# Point mutations in a minibinder designed against a flavin reductase family protein

The target was a flavin reductase family protein from Actinomycetota.

Target sequence: MTLRAEQGSVMGGYRTFDPHSHDAYRHVLGRVPTSVAIVTSMHADEPVGVSVGSFSSVSMDPPLVGFFIAKSSTTWPFIEPTGGFCVSVLSSAQQGLSRLFATRGADKFAGCTWRASEAGRPIIDGSVAWMECAIESISPAGDHQLVLGRVESMGAVDDADPLTFLGGRYGRIGALADHSPSESWD

Starting binder sequence: MTERERYVAQLLAYLKANADDPESPRYKEVADGLNQMMLRYAPPGGGDDAFDKVPVEELRALAER

Computed backbone of the complex, before any changes:
């Protein structure tokens, strides 16, 4: 017995996997690099926040962004009633915050520095970009919900070095920093 | 606070306290261990329950190593 997906067939050089096996699902999806963002709001004058790896641009007109959040999230129920959130896209130096905001019951804002947005929501210091959003819609997505946000304001730093998660590793996009003449294909 | 929560908090505190030496073998072991637990057990797409389904014995082994 070598692998849990050993039962999969081969198709054109690909090992195939059963999408109903949770281990197989995680294995295949672990090939997809993700960004890391912290979704924040203020509930009863206390900051709340959660880490997401599913953050994406959605639309330019109107300006929408989105992410998926598990129905089991204990933080999202405190964000949703506020009607809005801020998204902070983490830098490559912030893997510790990624883990912290992914942890139930953690003292997430202890030692984390942040500044208030115009609407009073935490913008995580050191992030490469932020977007302040009103909740546009929430739709079922299996054991998750798809959250769309309408962007009301946003900012970014000039020298972005965003955090990436791939295959159980945090890192940065080194080869994409620029297209140096010695390594360029343009 | 559950035993799982205590070990996770201990491991995160270790990484925070030792962030100035991220190349040490112990730092890498803890960081890599937590990252692999997130890959193996966390809900897809993120959330605040990344470690909720990690077997306590795996967390304990990493914490007490």
């Amino acid at each position: 017995m070598t692998l849990r997906a050993e039962q999969g067939s081969v198709m054109g050089g690909y090992r195939t996997f059963d999408p109903h096996s949770h281990d197989a699902y995680r294995h295949v999806l672990g090939r997809v690099p993700t960004s890391v963002a912290i979704v924040t709001s203020m509930h009863a004058d206390e900051p709340v926040g959660v880490s997401v790896g599913s953050f994406s641009s959605v639309s330019m007109d109107p300006p929408l962004v989105g992410f998926f959040i598990a129905k089991s999230s204990t933080t999202w129920p405190f964000i949703e009633p506020t009607g809005g959130f801020c998204v902070s896209v983490l830098s490559s130096a912030q893997q510790g915050l990624s883990r912290l905001f992914a942890t139930r019951g953690a003292d997430k804002f202890a030692g984390c520095t942040w500044r208030a947005s115009e609407a009073g929501r935490p913008i995580i210091d050191g992030s490469v970009a932020w977007m302040e959003c009103a909740i546009e819609s929430i739709s079922p997505a299996g054991d998750h919900q798809l959250v769309l946000g309408r962007v009301e304001s946003m900012g970014a730093v000039d020298d972005a070095d965003p955090l990436t998660f791939l295959g159980g590793r945090y890192g940065r996009i080194g080869a994409l920093a620029d297209h140096s003449p010695s390594e360029s294909w343009d | 606070m559950t035993e799982r929560e205590r070990y996770v908090a201990q491991l995160l505190a270790y990484l925070k306290a030792n962030a100035d030496d991220p190349e040490s073998p112990r730092y890498k072991e803890v960081a890599d261990g937590l990252n692999q637990m997130m890959l193996r057990y966390a809900p897809p797409g993120g959330g605040d329950d990344a470690f909720d389904k990690v077997p306590v014995e795996e967390l304990r082994a990493l914490a007490e190593r």

All structures and outcomes below were predicted computationally, and none was tested experimentally.

## 1. Mutant p.Gly45Pro

With p.Gly45Pro, the modelled interface deteriorated sharply relative to the starting design, the initial reference. The backbone of Gly45, in the binder's loop, had hydrogen-bonded to target Gly53 and Ser54, whereas the mutant could not be placed reliably. Proline lacks an amide hydrogen and restricts backbone angles, either of which may have disrupted this fit.

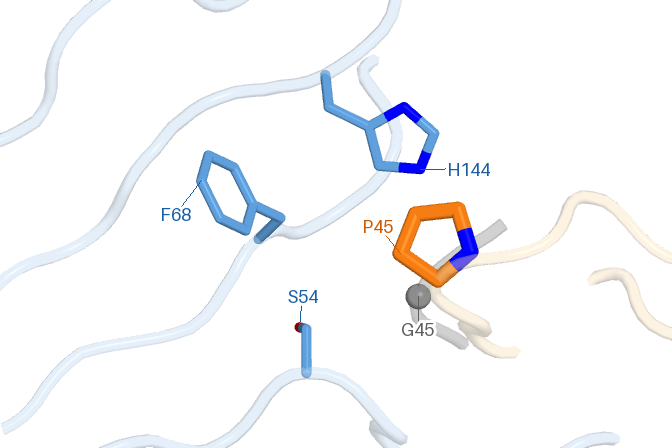
Mutation p.Gly45Pro with target Ser54, Phe68 and His144, showing the old side chain in gray, the new one in orange and target residues in blue. Dashes in these pictures mark polar contacts in a single prediction; the text goes by what most predictions agree on, which may be fewer bonds.

## 2. Mutant p.Asp48Tyr

The mutation p.Asp48Tyr was expected to hurt binding severely. Loop residue Asp48 had lain against target Val50 and hydrogen-bonded to Ser73, Thr74 and Thr75, including the backbone of both threonines, while its own backbone bonded to Arg104. The mutant had no dependable binding mode, suggesting that an aromatic ring could not replace a compact carboxylate in this polar pocket.

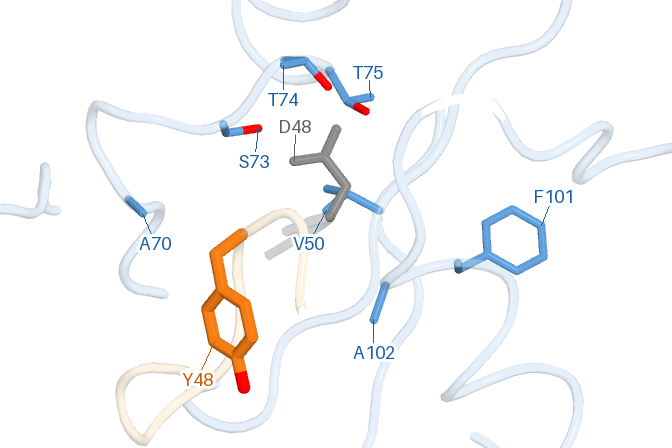
Mutation p.Asp48Tyr with target Val50, Ser73, Thr74 and Thr75.

## 3. Mutant p.Asn35Asp

The modelled interface improved with p.Asn35Asp, and this mutant became the reference. In binder helix 2, Asn35 had hydrogen-bonded to target Arg99 and rested against Tyr170. Aspartate kept the tyrosine contact and formed a salt bridge with Arg99, probably benefiting from added charge at nearly unchanged size. Binder Gln36 gained a hydrogen bond to the target Gly167 backbone, and Met38 replaced Leu34 against Arg99, although binder Val8 and Phe51 left target Thr103.

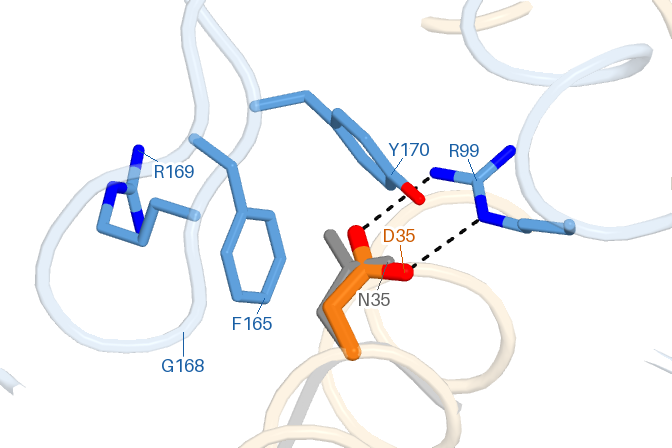
Mutation p.Asn35Asp with target Arg99, Arg169 and Tyr170.

## 4. Mutant p.Asp32Asn

Introducing p.Asp32Asn left the modelled interface essentially unchanged, and the reference was retained. Asp32, in helix 2, had only grazed target Arg169, and asparagine made no lasting contact. The negative charge apparently contributed little at this distance.

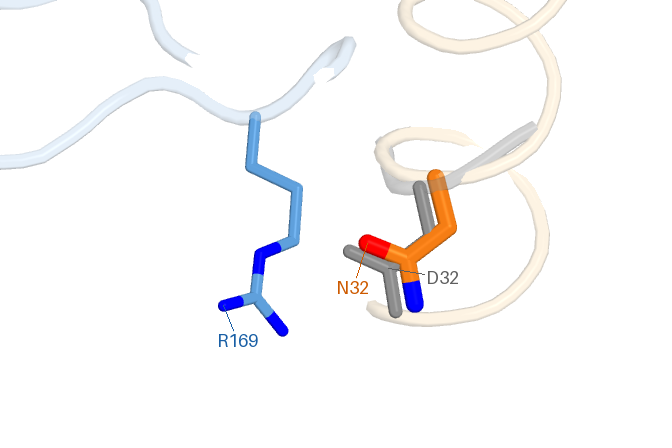
Mutation p.Asp32Asn with target Arg169.

## 5. Mutant p.Glu5Asp

The mutation p.Glu5Asp was expected neither to help nor to hurt, and was not kept. Glu5, in helix 1, had made marginal contact with target Arg104. The shorter aspartate did not consistently reach the target, but there had probably been little to lose.

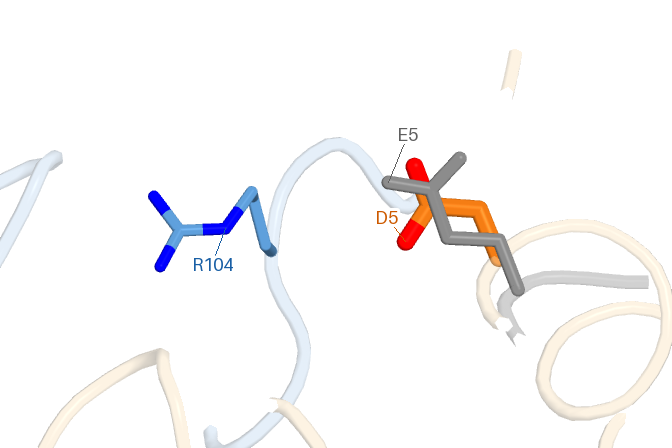
Mutation p.Glu5Asp with target Arg104.

## 6. Mutant p.Asp49Ala

With p.Asp49Ala, the modelled interface was comparable to the reference, which stayed in place. Alanine gave up this loop residue's hydrogen bond to target Ser72 but preserved its backbone bond to Ala102. Binder Pro43 also moved off target Ala70. Unlike its neighbor Asp48, Asp49 seemed to have a dispensable side chain.

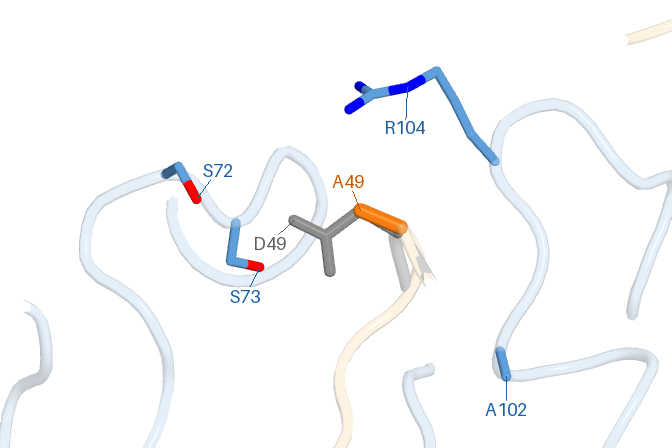
Mutation p.Asp49Ala with target Ser72 and Ala102.

## 7. Mutant p.Met38Trp

The modelled interface deteriorated markedly with p.Met38Trp. Met38, in helix 2, had lain along target Arg99. Tryptophan met Phe165 instead, and binder Gln36 lost its hydrogen bond to the target Gly167 backbone. The rigid indole may have been too bulky for a space that suited flexible methionine.

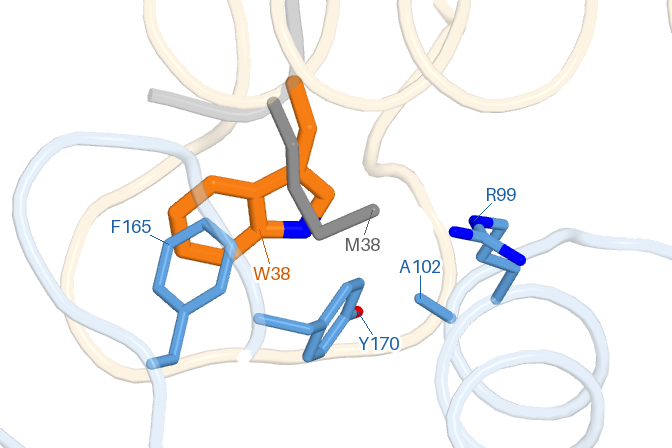
Mutation p.Met38Trp with target Arg99, Phe165 and Tyr170.

## 8. Mutant p.Leu39Phe

The mutation p.Leu39Phe was expected to help, and joined p.Asn35Asp in a new reference. Leu39, in helix 2, had covered target Gly167 and Gly168 while its backbone hydrogen-bonded to Arg26. Phenylalanine preserved these contacts and extended to Gly30 and Phe165, and binder Phe51 returned to target Thr103. Glycines leave the backbone exposed, so this patch plausibly offered room for a flat ring beside an aromatic partner.

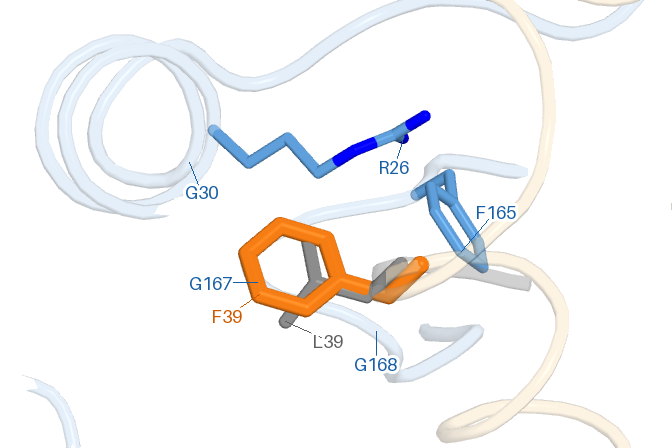
Mutation p.Leu39Phe with target Arg26, Gly30, Phe165, Gly167 and Gly168.

## 9. Mutant p.Ala50Lys

Under p.Ala50Lys, the modelled interface deteriorated greatly. Like alanine, lysine at this loop position touched target Ala102 and bonded to its backbone, so local contacts did not explain the result. Elsewhere, binder Met38 shifted from target Arg99 to Tyr170, Phe39 lost its bond to Arg26, and Pro43 left Ala70, while binder Gly46 gained backbone bonds to target Phe68 and Ala70. The long, cationic side chain may have forced the binder to resettle.

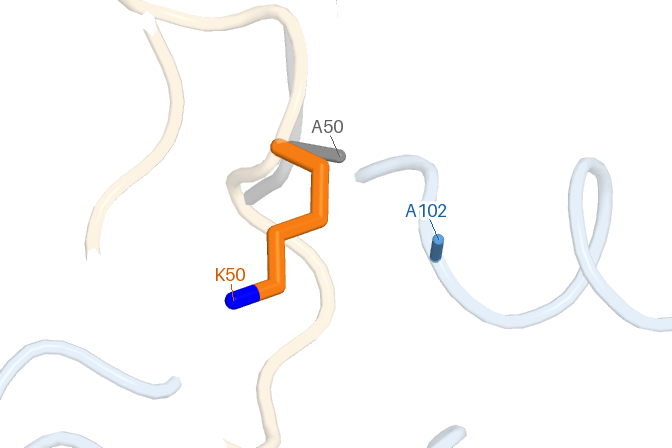
Mutation p.Ala50Lys with target Ala102.

## 10. Mutant p.Asp48Tyr

Applied to the updated reference, p.Asp48Tyr was again expected to hurt severely. This time a binding mode emerged, but tyrosine touched only target Ala70, abandoning Val50, Ser73 to Thr75, and Arg104. The binder loop made new contacts with target Leu29, Ser54 and Ala70, while binder Met38 left Arg99, Phe39 lost its Arg26 bond and Pro43 left Ala70. The ring appeared to be excluded from the aspartate's pocket.

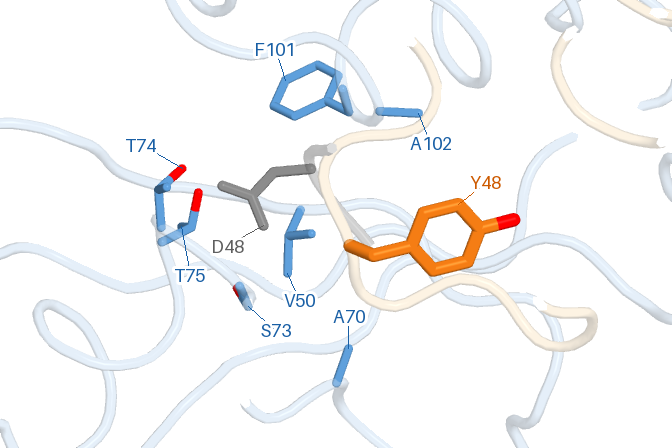
Mutation p.Asp48Tyr with target Ala70, Ser73, Thr74 and Thr75.

## 11. Mutant p.Asp48Glu

The modelled interface deteriorated substantially with p.Asp48Glu. Glutamate retained the bonds to target Thr74, Thr75 and Arg104 and added a salt bridge to Lys108, but lost Ser73. Binder Phe39 parted from target Arg26 and Phe165, and Met38 moved from Arg99 to Phe165. Charge alone thus seemed insufficient, perhaps because the extra methylene displaced the loop and the adjoining helix.

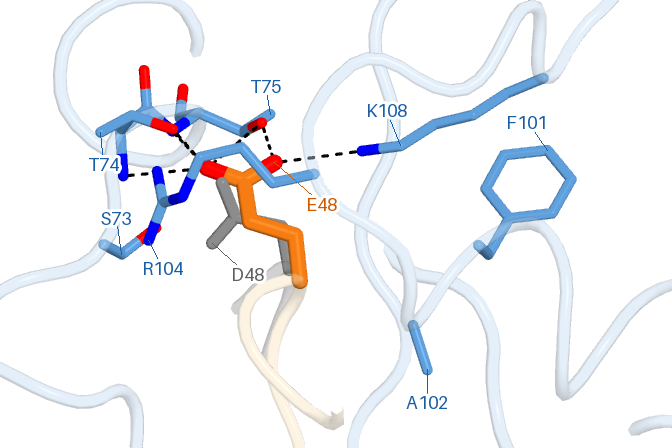
Mutation p.Asp48Glu with target Ser73, Thr74, Thr75 and Lys108.

## 12. Mutant p.Asp32Ser

No appreciable effect on binding was expected from p.Asp32Ser, which was set aside. Serine lost the aspartate's glancing contact with target Arg169 and found no stable replacement. As with asparagine, a neutral polar residue appeared adequate at the interface's edge.

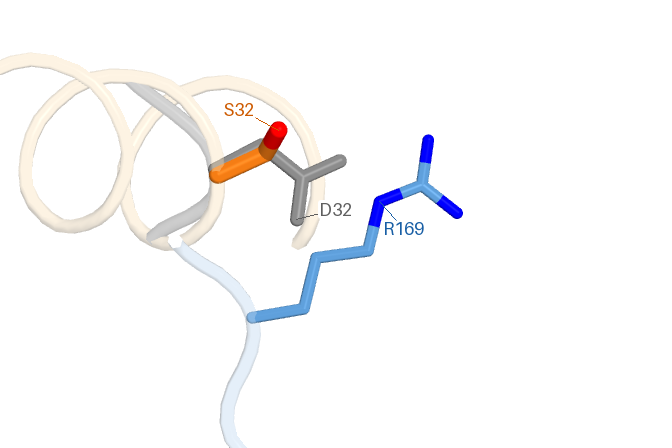
Mutation p.Asp32Ser with target Arg169.

## 13. Mutant p.Asp32Glu

The modelled interface held steady with p.Asp32Glu, so the reference stood. Despite its longer reach, glutamate merely brushed target Arg169, as aspartate had. Having an opposite charge nearby was evidently not enough to establish a salt bridge.

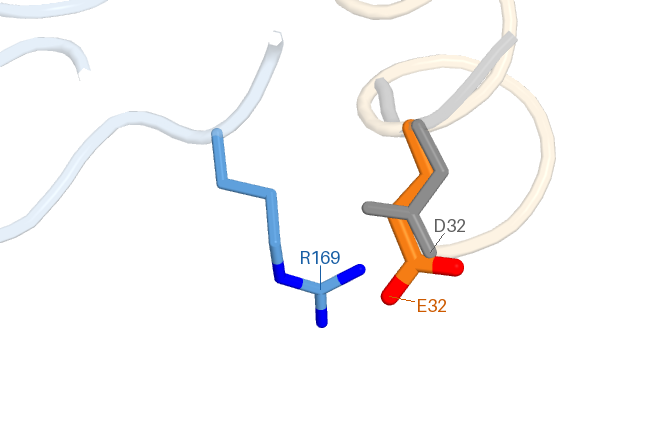
Mutation p.Asp32Glu with target Arg169.

## 14. Mutant p.Asp48Asn

The mutation p.Asp48Asn was expected to hurt considerably. Asparagine still touched target Val50 and bonded to Thr74, Thr75 and Arg104, but lost Ser73 and the bonds to the threonine backbones. Binder Phe51 also left target Thr103. An amide replaces an acceptor oxygen with a donor, which probably suited this donor-rich pocket poorly. Together with the glutamate and tyrosine mutants, this implied that both length and a carboxylate mattered.

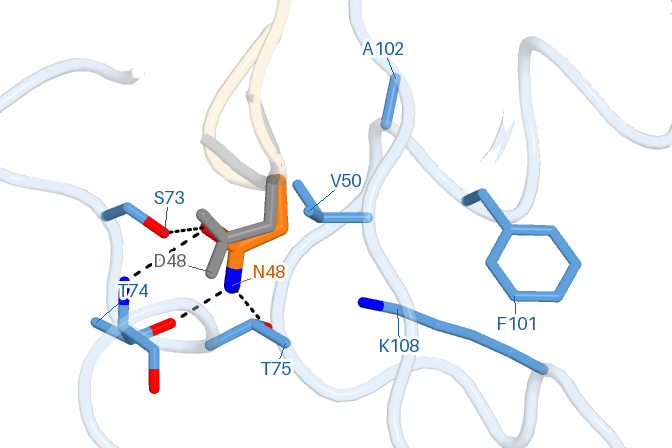
Mutation p.Asp48Asn with target Val50, Ser73, Thr74 and Thr75.

## 15. Mutant p.Asp35Lys

With p.Asp35Lys, the modelled interface deteriorated drastically. Asp35 had paired with target Arg99 and rested on Tyr170, whereas the mutant yielded no trustworthy complex. Repulsion from Arg99 was a likely cause, consistent with the order at this position: negative aspartate, then neutral asparagine, then positive lysine.

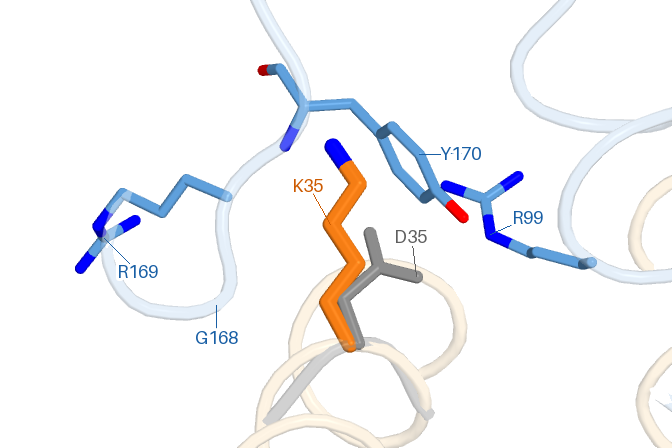
Mutation p.Asp35Lys, laid onto the earlier design's pose, with target Arg99 and Tyr170.

## 16. Mutant p.Phe51His

The mutation p.Phe51His was expected to hurt binding heavily. Histidine at this loop position still lay against target Thr103, so its own contact offered no clear explanation. However, binder Asp49 lost its backbone bond to target Ala102, and Met38 moved from Arg99 to Phe165 and Tyr170. The smaller, more polar ring may have supported the loop less well.

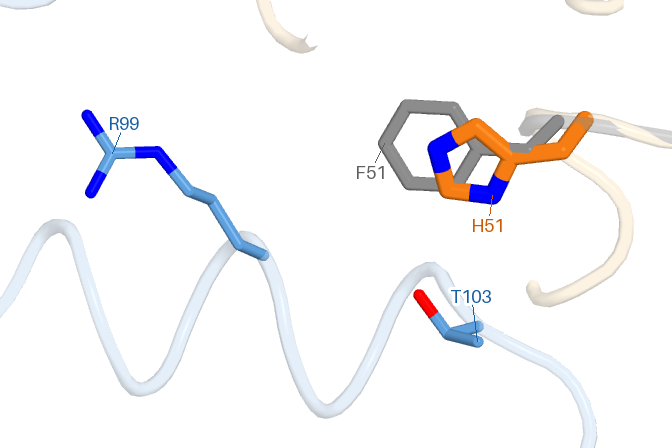
Mutation p.Phe51His with target Arg99 and Thr103.

## Final design and the target's predicted preferences

The best design carried p.Asn35Asp and p.Leu39Phe. Its modelled interface was predicted with confidence and was greatly improved over the start.

Final binder sequence: MTERERYVAQLLAYLKANADDPESPRYKEVADGLDQMMFRYAPPGGGDDAFDKVPVEELRALAER

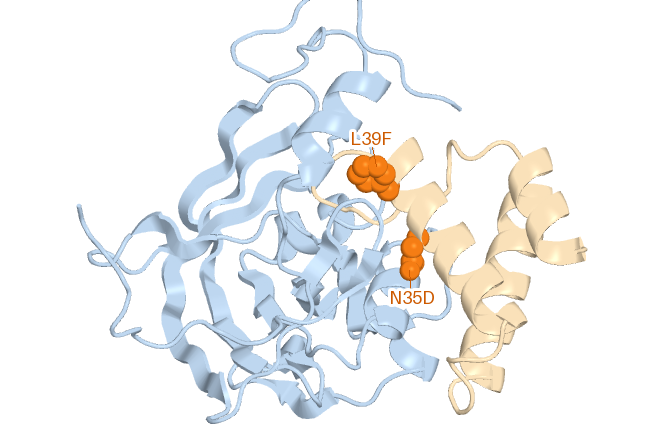
The final complex, with the target in pale blue, the binder in pale orange and side chains differing from the start as orange spheres.

In binder helix 2, the predictions favored aspartate at position 35 opposite target Arg99, flexible methionine at 38 against the same arginine, and phenylalanine at 39 over the target's glycines and Phe165. In the loop, they favored glycine at 45, small alanine at 50, phenylalanine at 51 and aspartate at 48, where every replacement tried disturbed the bonds to target Ser73, Thr74 and Thr75. The interface also included binder Leu12 and Leu15 against target Arg99, backbone bonds from binder residues 39 to 42 to Arg26, and a salt bridge from binder Asp52 to Arg104, although these contacts were not probed directly.

Binder positions 5, 32 and 49 tolerated the mutations tried but gained nothing. The predictions argued against lysine at 35 or 50, tryptophan at 38, proline at 45, histidine at 51, and any longer or uncharged substitute for Asp48.